# Nanobody variants against an actinomycete anti-anti-sigma factor

The target was an anti-anti-sigma factor from Actinomycetes.

Target sequence: MPDRLEPIPSPCVCSESWHDTTVVVSCAGAIDMVTAPTLQQVIAAALKKQPTAVIVDLTDTELLASYGMSVLVETHQQLIPEVPLVVVADGPITRRPLELVGLADVLTIRPNLGAAFDELQTTTD

Starting nanobody, numbered sequentially along the chain: QLQLVESGGGLVQAGGSMRLSCAASRNVEGDAVGWHRQAPGKQRELVAKILITWTAYADSVKGRFTISRDNTKNTVYLQMNSLKVEDTAVYYCAAYESLAEKEYWGQGTQVTVSS

Predicted starting complex, target first:
């Protein structure tokens, strides 16, 4: 008989929203081994709709493990050079881990959605 | 507390091959692990990195170096082929543990490539 303790609350809630032909995939909560597939699935579904640019917004992400970083780098590799990707990340939970592993040299990282859209507007117009 | 110990360095002739090992005190499958090097009078530079299954290399070593991991031995390897004199450096293993938000570094191993 399994003895279940109170579950650890780490649900990843990922959603997509659209600004013209740019998709914003937003994630709240923890992105770890259990939840990284959810992020991957939402990104994959968004890409089937053929966006001209992708933003992954981690503003409300509470944990970014290597599994989540792996999804981001795989997404980058699928999109280059045709479709730009901007990752919105700031602070010690999201941006710092990306910098420490050297992904800031690979990914375009901006601190907020406004900066991400500014980046895309200067490259697409 | 993660400890990293590099081994496998030494003297090798140009054109030769060498494999470096980074033994970790625990499983590092969920950590980002990289090899860095520092030549005399130069800044330390990233050479190769592995993140889950994704690998990446500095342009100067692409096609010659391969990073890999053996999780049963808690060891990350750097296979170096077609070595050049400019590959001479101290090679360091580094790992980032996201939950602890800490970087860990080994003490380094010297690689000397003679012409």
């Amino acid at each position: 008989m399994p003895d279940r303790l109170e579950p650890i609350p780490s649900p990843c809630v990922c959603s997509e929203s659209w600004h013209d032909t740019t998709v914003v995939v937003s994630c709240a909560g923890a992105i770890d081994m259990v939840t990284a597939p959810t992020l991957q699935q939402v990104i994959a579904a968004a890409l089937k709709k053929q966006p001209t640019a992708v933003i992954v917004d981690l503003t409300d992400t509470e944990l970014l493990a290597s599994y989540g970083m792996s999804v981001l780098v795989e997404t980058h590799q699928q999109l280059i050079p045709e479709v730009p990707l901007v990752v919105v990340a700031d602070g010690p939970i999201t941006r710092r881990p990306l910098e420490l592993v050297g992904l800031a040299d690979v990914l375009t990282i901006r601190p907020n959605l406004g900066a991400a859209f500014d980046e895309l507007q200067t490259t697409t117009d | 507390q993660l400890q990293l110990v590099e081994s496998g360095g030494g003297l090798v002739q140009a054109g030769g091959s060498m494999r470096l090992s980074c033994a970790a005190s625990r499983n590092v499958e969920g950590d980002a692990v990289g090899w860095h090097r520092q030549a005399p009078g130069k800044q330390r530079e990233l050479v190769a990195k592995i993140l889950i299954t994704w690998t990446a290399y500095a342009d100067s070593v692409k096609g010659r170096f391969t990073i890999s991991r053996d999780n049963t031995k808690n060891t990350v390897y750097l296979q170096m082929n077609s070595l050049k004199v400019e590959d001479t450096a101290v090679y360091y293993c580094a790992a980032y543990e996201s939950l602890a938000e800490k970087e860990y570094w080994g003490q380094g191993t010297q690689v000397t490539v003679s012409s």

All structures and changes in binding described here were computed, and none was checked by experiment.

## 1. Isoleucine 52 to leucine

With isoleucine 52 changed to leucine in CDR2, the nanobody was predicted to bind less well than the starting design, the initial reference. Ile52 had rested against the target's helical residues Ser66, Tyr67 and Ser70. The candidate could not be placed reliably, but since the two side chains are isomers, shape probably mattered.

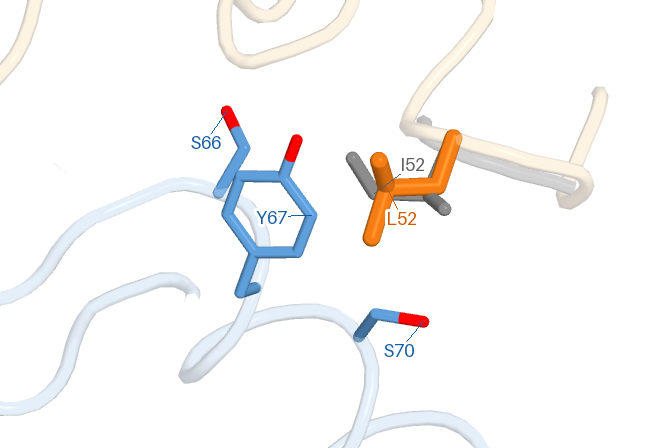
Isoleucine 52 to leucine, with the old side chain gray, the new one orange, and target Ser66, Tyr67 and Ser70 blue. Only one of the repeated predictions is pictured each time, with dashes for its possible hydrogen bonds; the text goes by what most predictions agree on, which may be fewer bonds.

## 2. Glycine 30 to aspartate, isoleucine 52 to leucine

The form combining glycine 30 to aspartate with isoleucine 52 to leucine performed worse than the reference in the predictions. Gly30, in CDR1, had made a backbone hydrogen bond to target Ser66, and no dependable model showed whether it survived. The leucine had already been unfavorable alone, so the aspartate need not have contributed.

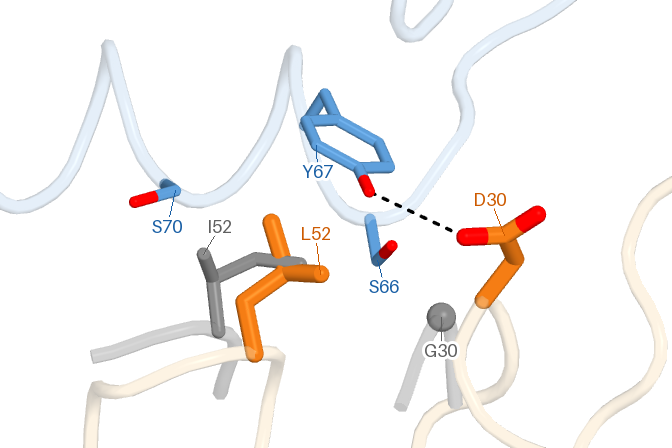
Glycine 30 to aspartate and isoleucine 52 to leucine, with target Ser66, Tyr67 and Ser70.

## 3. Isoleucine 52 to tyrosine

As a result of changing isoleucine 52 to tyrosine, predicted affinity fell sharply. The binding geometry was left uncertain, though a long aromatic side chain may simply not have fitted where isoleucine lay against the target helix.

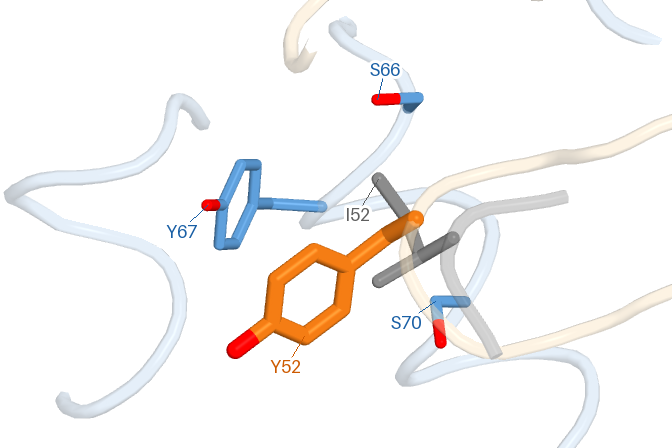
Isoleucine 52 to tyrosine, beside target Ser66, Tyr67 and Ser70.

## 4. Glycine 30 to aspartate, glutamate 101 to tyrosine

With glycine 30 to aspartate and glutamate 101 to tyrosine installed, the candidate was predicted to be a roughly equivalent binder. Asp30 kept the backbone hydrogen bond to target Ser66 and added contact with Tyr67. In CDR3, Glu101 had only grazed target Pro92 and Ile93, whereas the tyrosine lay against Pro97. The added contacts brought no net benefit, and neither edit was kept.

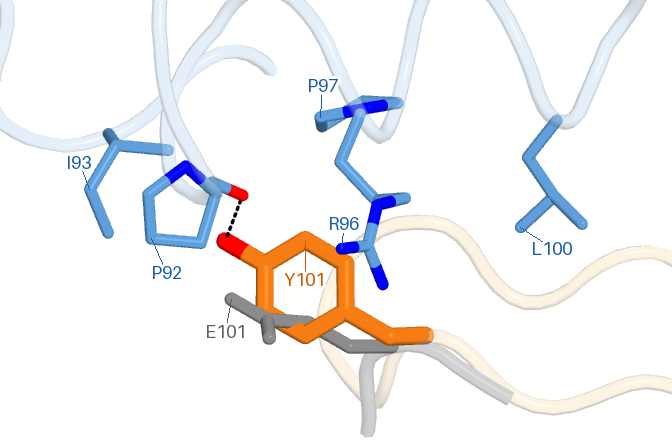
Glutamate 101 to tyrosine, with target Pro92, Ile93, Arg96, Pro97 and Leu100.

## 5. Alanine 32 to leucine

Against the target, the alanine 32 to leucine form was computed to perform far better than the reference. This CDR1 position touched target Val101 both before and after, but binder Leu51 now reached that valine too, while binder Leu99 lost contact with target Leu63. The larger side chain probably helped bury the hydrophobic valine more completely. This candidate became the reference.

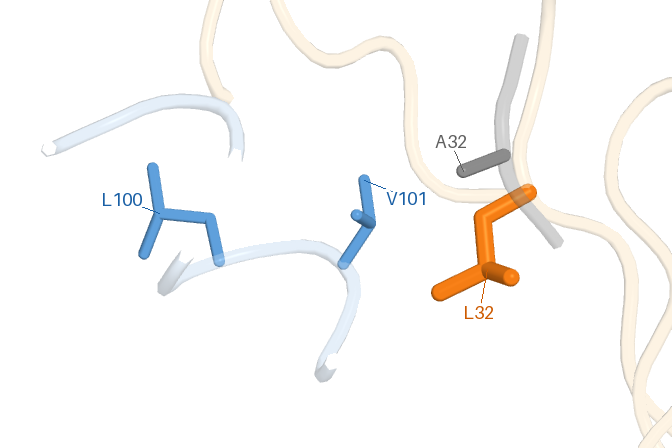
Alanine 32 to leucine, beside target Leu100 and Val101.

## 6. Glutamate 101 to lysine

Changing glutamate 101 to lysine greatly decreased predicted affinity. In the new reference, Glu101 formed a salt bridge with target Arg96 and leaned on Leu100. Lysine would have replaced that attraction with repulsion, a plausible cause, although the candidate gave no trustworthy complex to inspect.

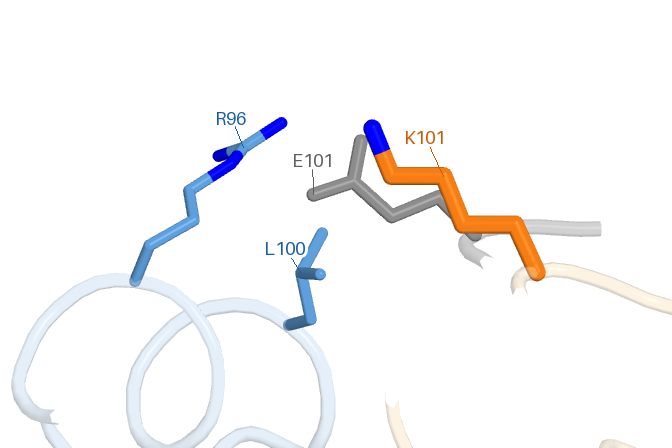
Glutamate 101 to lysine, with target Arg96 and Leu100.

## 7. Tyrosine 96 to leucine

With tyrosine 96 changed to leucine, the nanobody was predicted to be a far superior binder. Either residue at this CDR3 position contacted target Leu100, and binder Leu99 regained its contact with target Leu63. The smaller side chain may have let the loop settle better, but the contacts hardly explained so large a gain. Leu96 joined Leu32 in the reference.

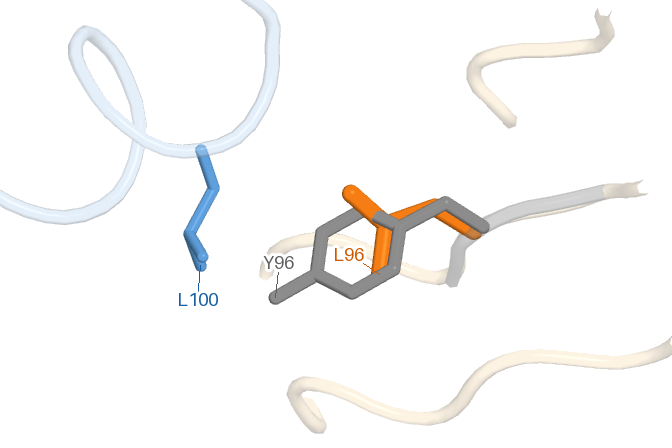
Tyrosine 96 to leucine, beside target Leu100.

## 8. Aspartate 31 to phenylalanine, serine 98 to valine

The form carrying aspartate 31 to phenylalanine and serine 98 to valine outperformed the reference in the predictions. Position 31 made no persistent target contact with either side chain. Ser98 had only brushed target Met69, Leu100 and Val101, whereas valine nestled against Pro97, Leu100 and Val101; binder Leu99 also gained contact with that proline.

A nonpolar side chain meeting a nonpolar patch seemed the likelier explanation, but the edits were not separated. Both were carried into the new reference.

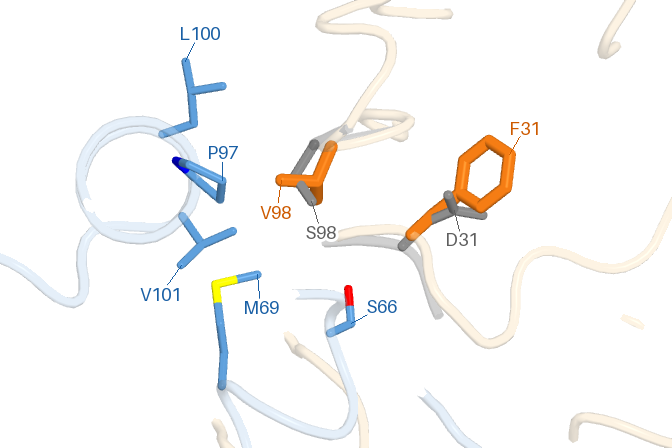
Serine 98 to valine and aspartate 31 to phenylalanine, with target Ser66, Met69, Pro97, Leu100 and Val101.

## 9. Tryptophan 54 to serine

As a result of changing tryptophan 54 to serine, computed affinity dropped steeply. The CDR2 tryptophan had covered target Val73 and Leu103. No convincing bound arrangement emerged with serine, which was presumably too small and polar to replace the indole over those hydrophobic residues.

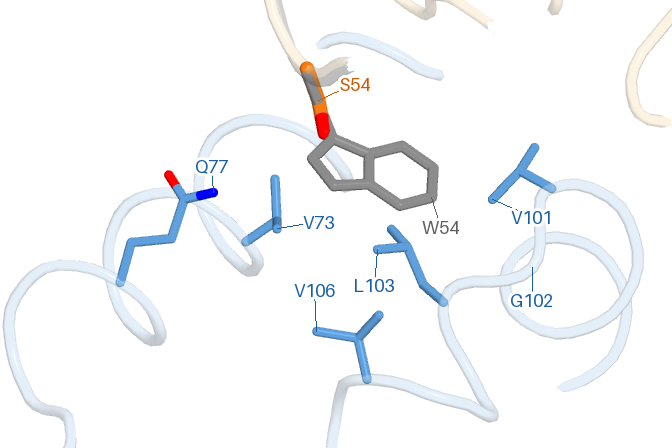
Tryptophan 54 to serine, overlaid on the earlier design's pose, with target Val73, Gln77, Val101, Gly102, Leu103 and Val106.

## 10. Isoleucine 52 to asparagine

With isoleucine 52 changed to asparagine, the candidate was predicted to be an inferior binder. Packing against target Ser66, Tyr67 and Ser70 gave way to hydrogen bonds with Ser70 and the Ser66 backbone. Binder Trp54 picked up target Val101 and Gly102, while binder Thr53 lost a hydrogen bond to target Glu74. The new bonds probably did not repay the lost packing and the cost of stripping water from an amide.

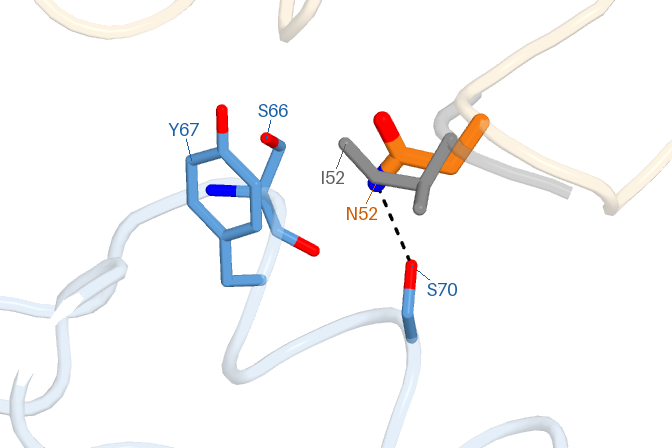
Isoleucine 52 to asparagine, with target Ser66, Tyr67 and Ser70.

## 11. Isoleucine 52 to leucine, leucine 99 to tyrosine

Against the target, the form with isoleucine 52 to leucine and leucine 99 to tyrosine was predicted to fare far worse than the reference. Leu52 held on to target Ser66 and Tyr67 but not Ser70, and the bond from binder Thr53 to target Glu74 disappeared.

Leu99 had touched target Leu63, Ala65 and Pro97; tyrosine met Leu63, Leu64 and Pro97 and hydrogen-bonded to the backbones of Leu64 and Ile93. Binder Trp54 also reached target Val101. These additions did not rescue a candidate carrying Leu52, and the tyrosine's own effect remained unknown.

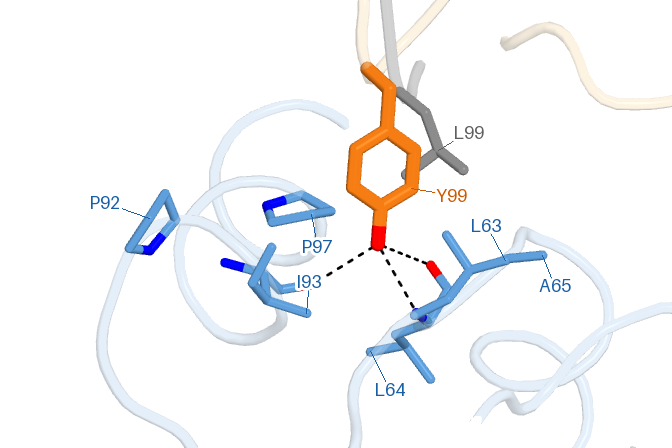
Leucine 99 to tyrosine, with target Leu63, Leu64, Ala65, Pro92, Ile93 and Pro97.

## 12. Threonine 53 to tyrosine

After the edit of threonine 53 to tyrosine, predicted affinity held about level, and the reference stayed. The tyrosine gave up the hydrogen bond to target Glu74 and merely skimmed Ser70. That bond therefore looked dispensable, making its loss a poor explanation for the two preceding results.

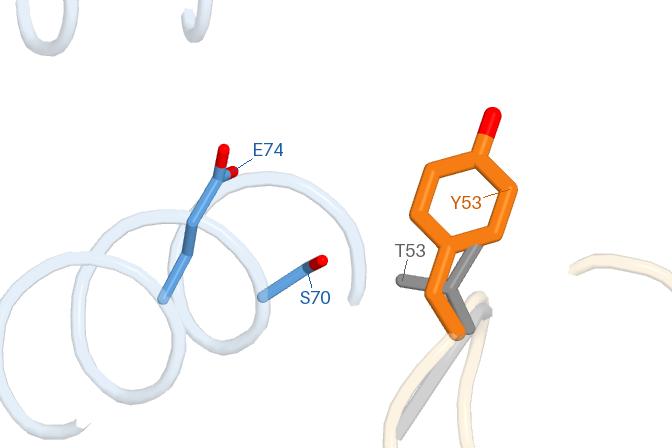
Threonine 53 to tyrosine, with target Ser70 and Glu74.

## 13. Glycine 30 to arginine, leucine 51 to threonine

With glycine 30 to arginine and leucine 51 to threonine installed, the nanobody was expected to be a much poorer binder. Gly30 had bonded through its backbone to target Ser66, and Leu51 had spanned target Ser66, Met69 and Val101. Arginine may have crowded the site, or threonine left it underfilled; the paired edits and uncertain geometry left the cause open.

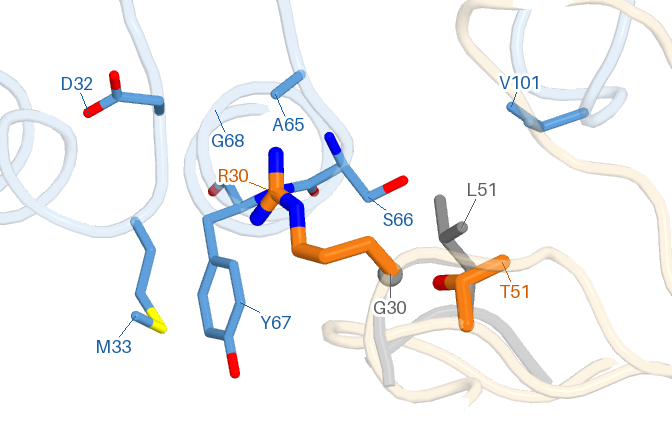
Glycine 30 to arginine and leucine 51 to threonine, overlaid on the earlier design's pose, with target Asp32, Met33, Ala65 to Gly68, and Val101.

## 14. Valine 98 to serine, glutamate 101 to arginine

The form pairing valine 98 to serine with glutamate 101 to arginine performed far below the reference in the calculations. Serine made only glancing contacts where valine had sat against target Pro97, Leu100 and Val101. Arg101 still touched target Arg96 and Leu100 and bonded to the Pro92 backbone, but the salt bridge became a close approach of two positive charges. Binder Glu29 and Leu99 also lost their packing with target Tyr67 and Pro97, respectively. Both edits plausibly contributed.

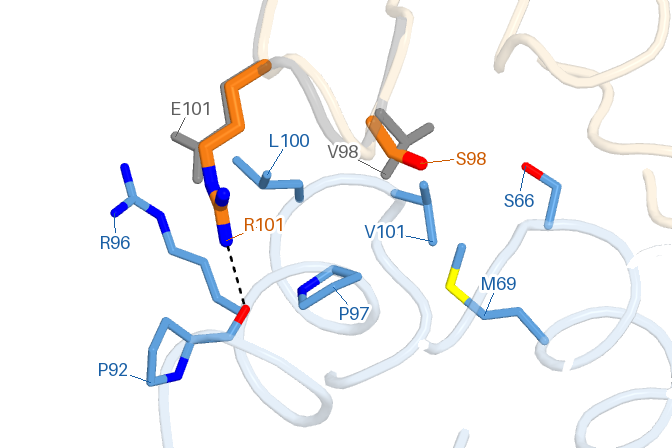
Valine 98 to serine and glutamate 101 to arginine, with target residues including Pro92, Arg96, Pro97, Leu100 and Val101.

## 15. Leucine 32 to tryptophan, glutamate 101 to tyrosine

As a result of leucine 32 to tryptophan and glutamate 101 to tyrosine, modelled affinity decreased greatly. The complex was too uncertain to interpret. Tryptophan may have been too bulky for the space beside target Val101, and tyrosine could not keep the salt bridge to target Arg96. Tyr101 had been tolerated in candidate 4, but the reference then lacked that bridge, so either edit could have mattered here.

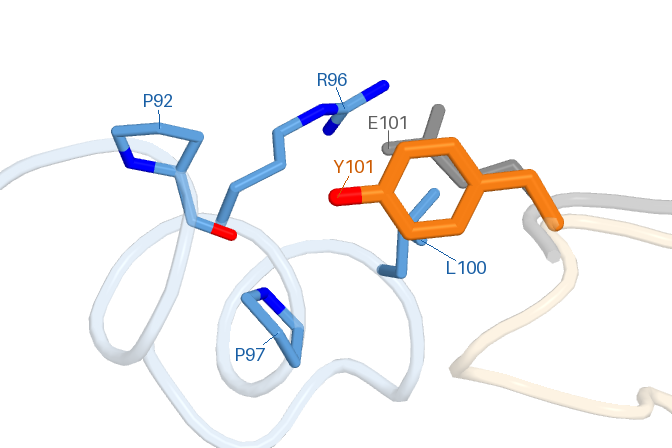
Glutamate 101 to tyrosine, with target Pro92, Arg96, Pro97 and Leu100.

## 16. Leucine 51 to phenylalanine

With leucine 51 changed to phenylalanine, the candidate was predicted to bind more weakly. The ring met the same target residues, Ser66, Met69 and Val101, but contacts around it shifted. Binder Trp54 gained target Gly102 and Val106, while binder Glu29 lost its packing against target Tyr67 and binder Thr53 its bond to target Glu74. The extra bulk may have nudged the nanobody into a poorer fit.

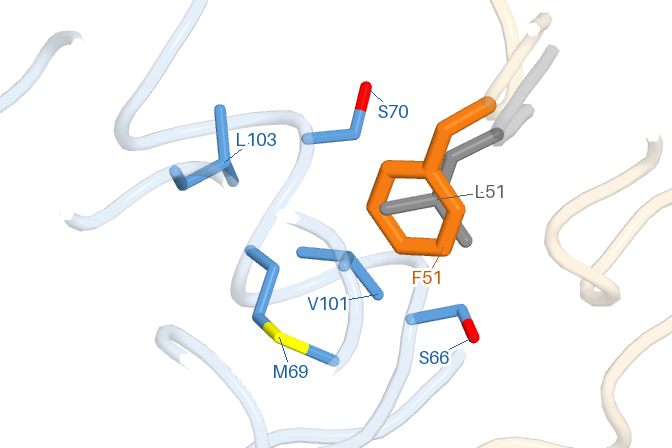
Leucine 51 to phenylalanine, with target Ser66, Met69, Ser70, Val101 and Leu103.

## 17. Leucine 99 to glutamate

Against the target, the leucine 99 to glutamate form was computed to perform on a par with the reference, which was retained. Leucine's contacts with target Leu63, Ala65 and Pro97 vanished, and glutamate found no lasting partner. The position probably lay at the rim, where a charge could face solvent at little cost.

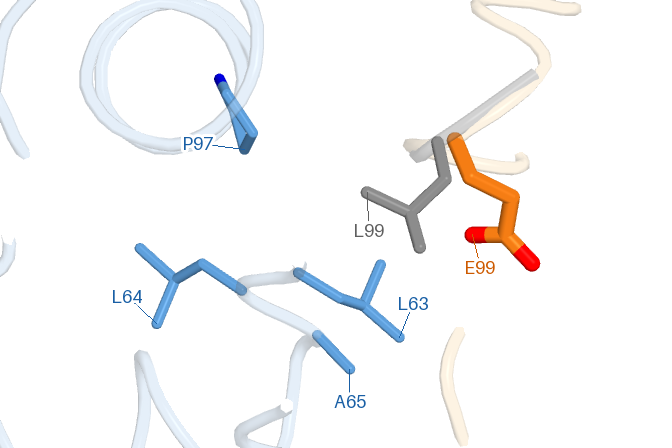
Leucine 99 to glutamate, with target Leu63, Leu64, Ala65 and Pro97.

## 18. Isoleucine 52 to leucine, tryptophan 54 to tyrosine

Following isoleucine 52 to leucine and tryptophan 54 to tyrosine, predicted affinity decreased. Both positions kept their target partners: Ser66, Tyr67 and Ser70 for the leucine, Val73 and Leu103 for the tyrosine. However, binder Glu29 lost its hydrogen bond and packing with target Tyr67, and binder Leu51 parted from target Met69. Leu52 alone could have accounted for the decline, so tyrosine was not ruled out at position 54.

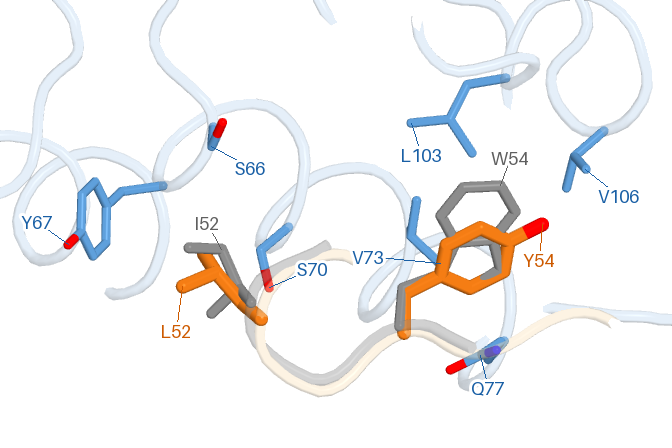
Isoleucine 52 to leucine and tryptophan 54 to tyrosine, with target residues including Ser66, Tyr67, Ser70, Val73 and Leu103.

## The final design and what the target favored

Candidate 8 was the best overall, predicted to bind far better than the start. It carried aspartate 31 to phenylalanine, alanine 32 to leucine, tyrosine 96 to leucine and serine 98 to valine, and its interface was modelled with confidence.

Final sequence: QLQLVESGGGLVQAGGSMRLSCAASRNVEGFLVGWHRQAPGKQRELVAKILITWTAYADSVKGRFTISRDNTKNTVYLQMNSLKVEDTAVYYCAALEVLAEKEYWGQGTQVTVSS

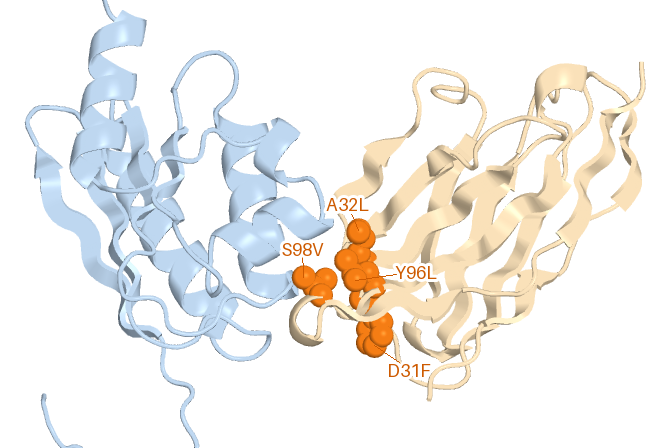
The final complex, with the target pale blue, the binder pale orange, and side chains that differ from the start as orange spheres.

The predictions favored closely fitted hydrophobic side chains over the target's helices. Binder Leu32, Leu51 and Val98 converged on target Val101, Ile52 lay along target Ser66, Tyr67 and Ser70, and the large aromatic Trp54 covered target Val73 and Leu103. Leucine was strongly preferred to tyrosine at binder position 96, perhaps indirectly.

Among polar contacts, the best supported was the salt bridge from binder Glu101 to target Arg96. Binder Glu29 and the Gly30 backbone hydrogen-bonded to target Tyr67 and Ser66, respectively, and binder Lys49 to the target's Val101 backbone, though the worth of these bonds was never isolated. Binder positions 53 and 99 each gave up their contacts with little predicted effect.

On the binder, the predictions argued against a positive charge at 101, a small polar residue at 54, an aromatic ring at 51, and leucine, asparagine or tyrosine at 52. They favored keeping snug nonpolar packing and complementary charge over trading either for extra hydrogen bonds.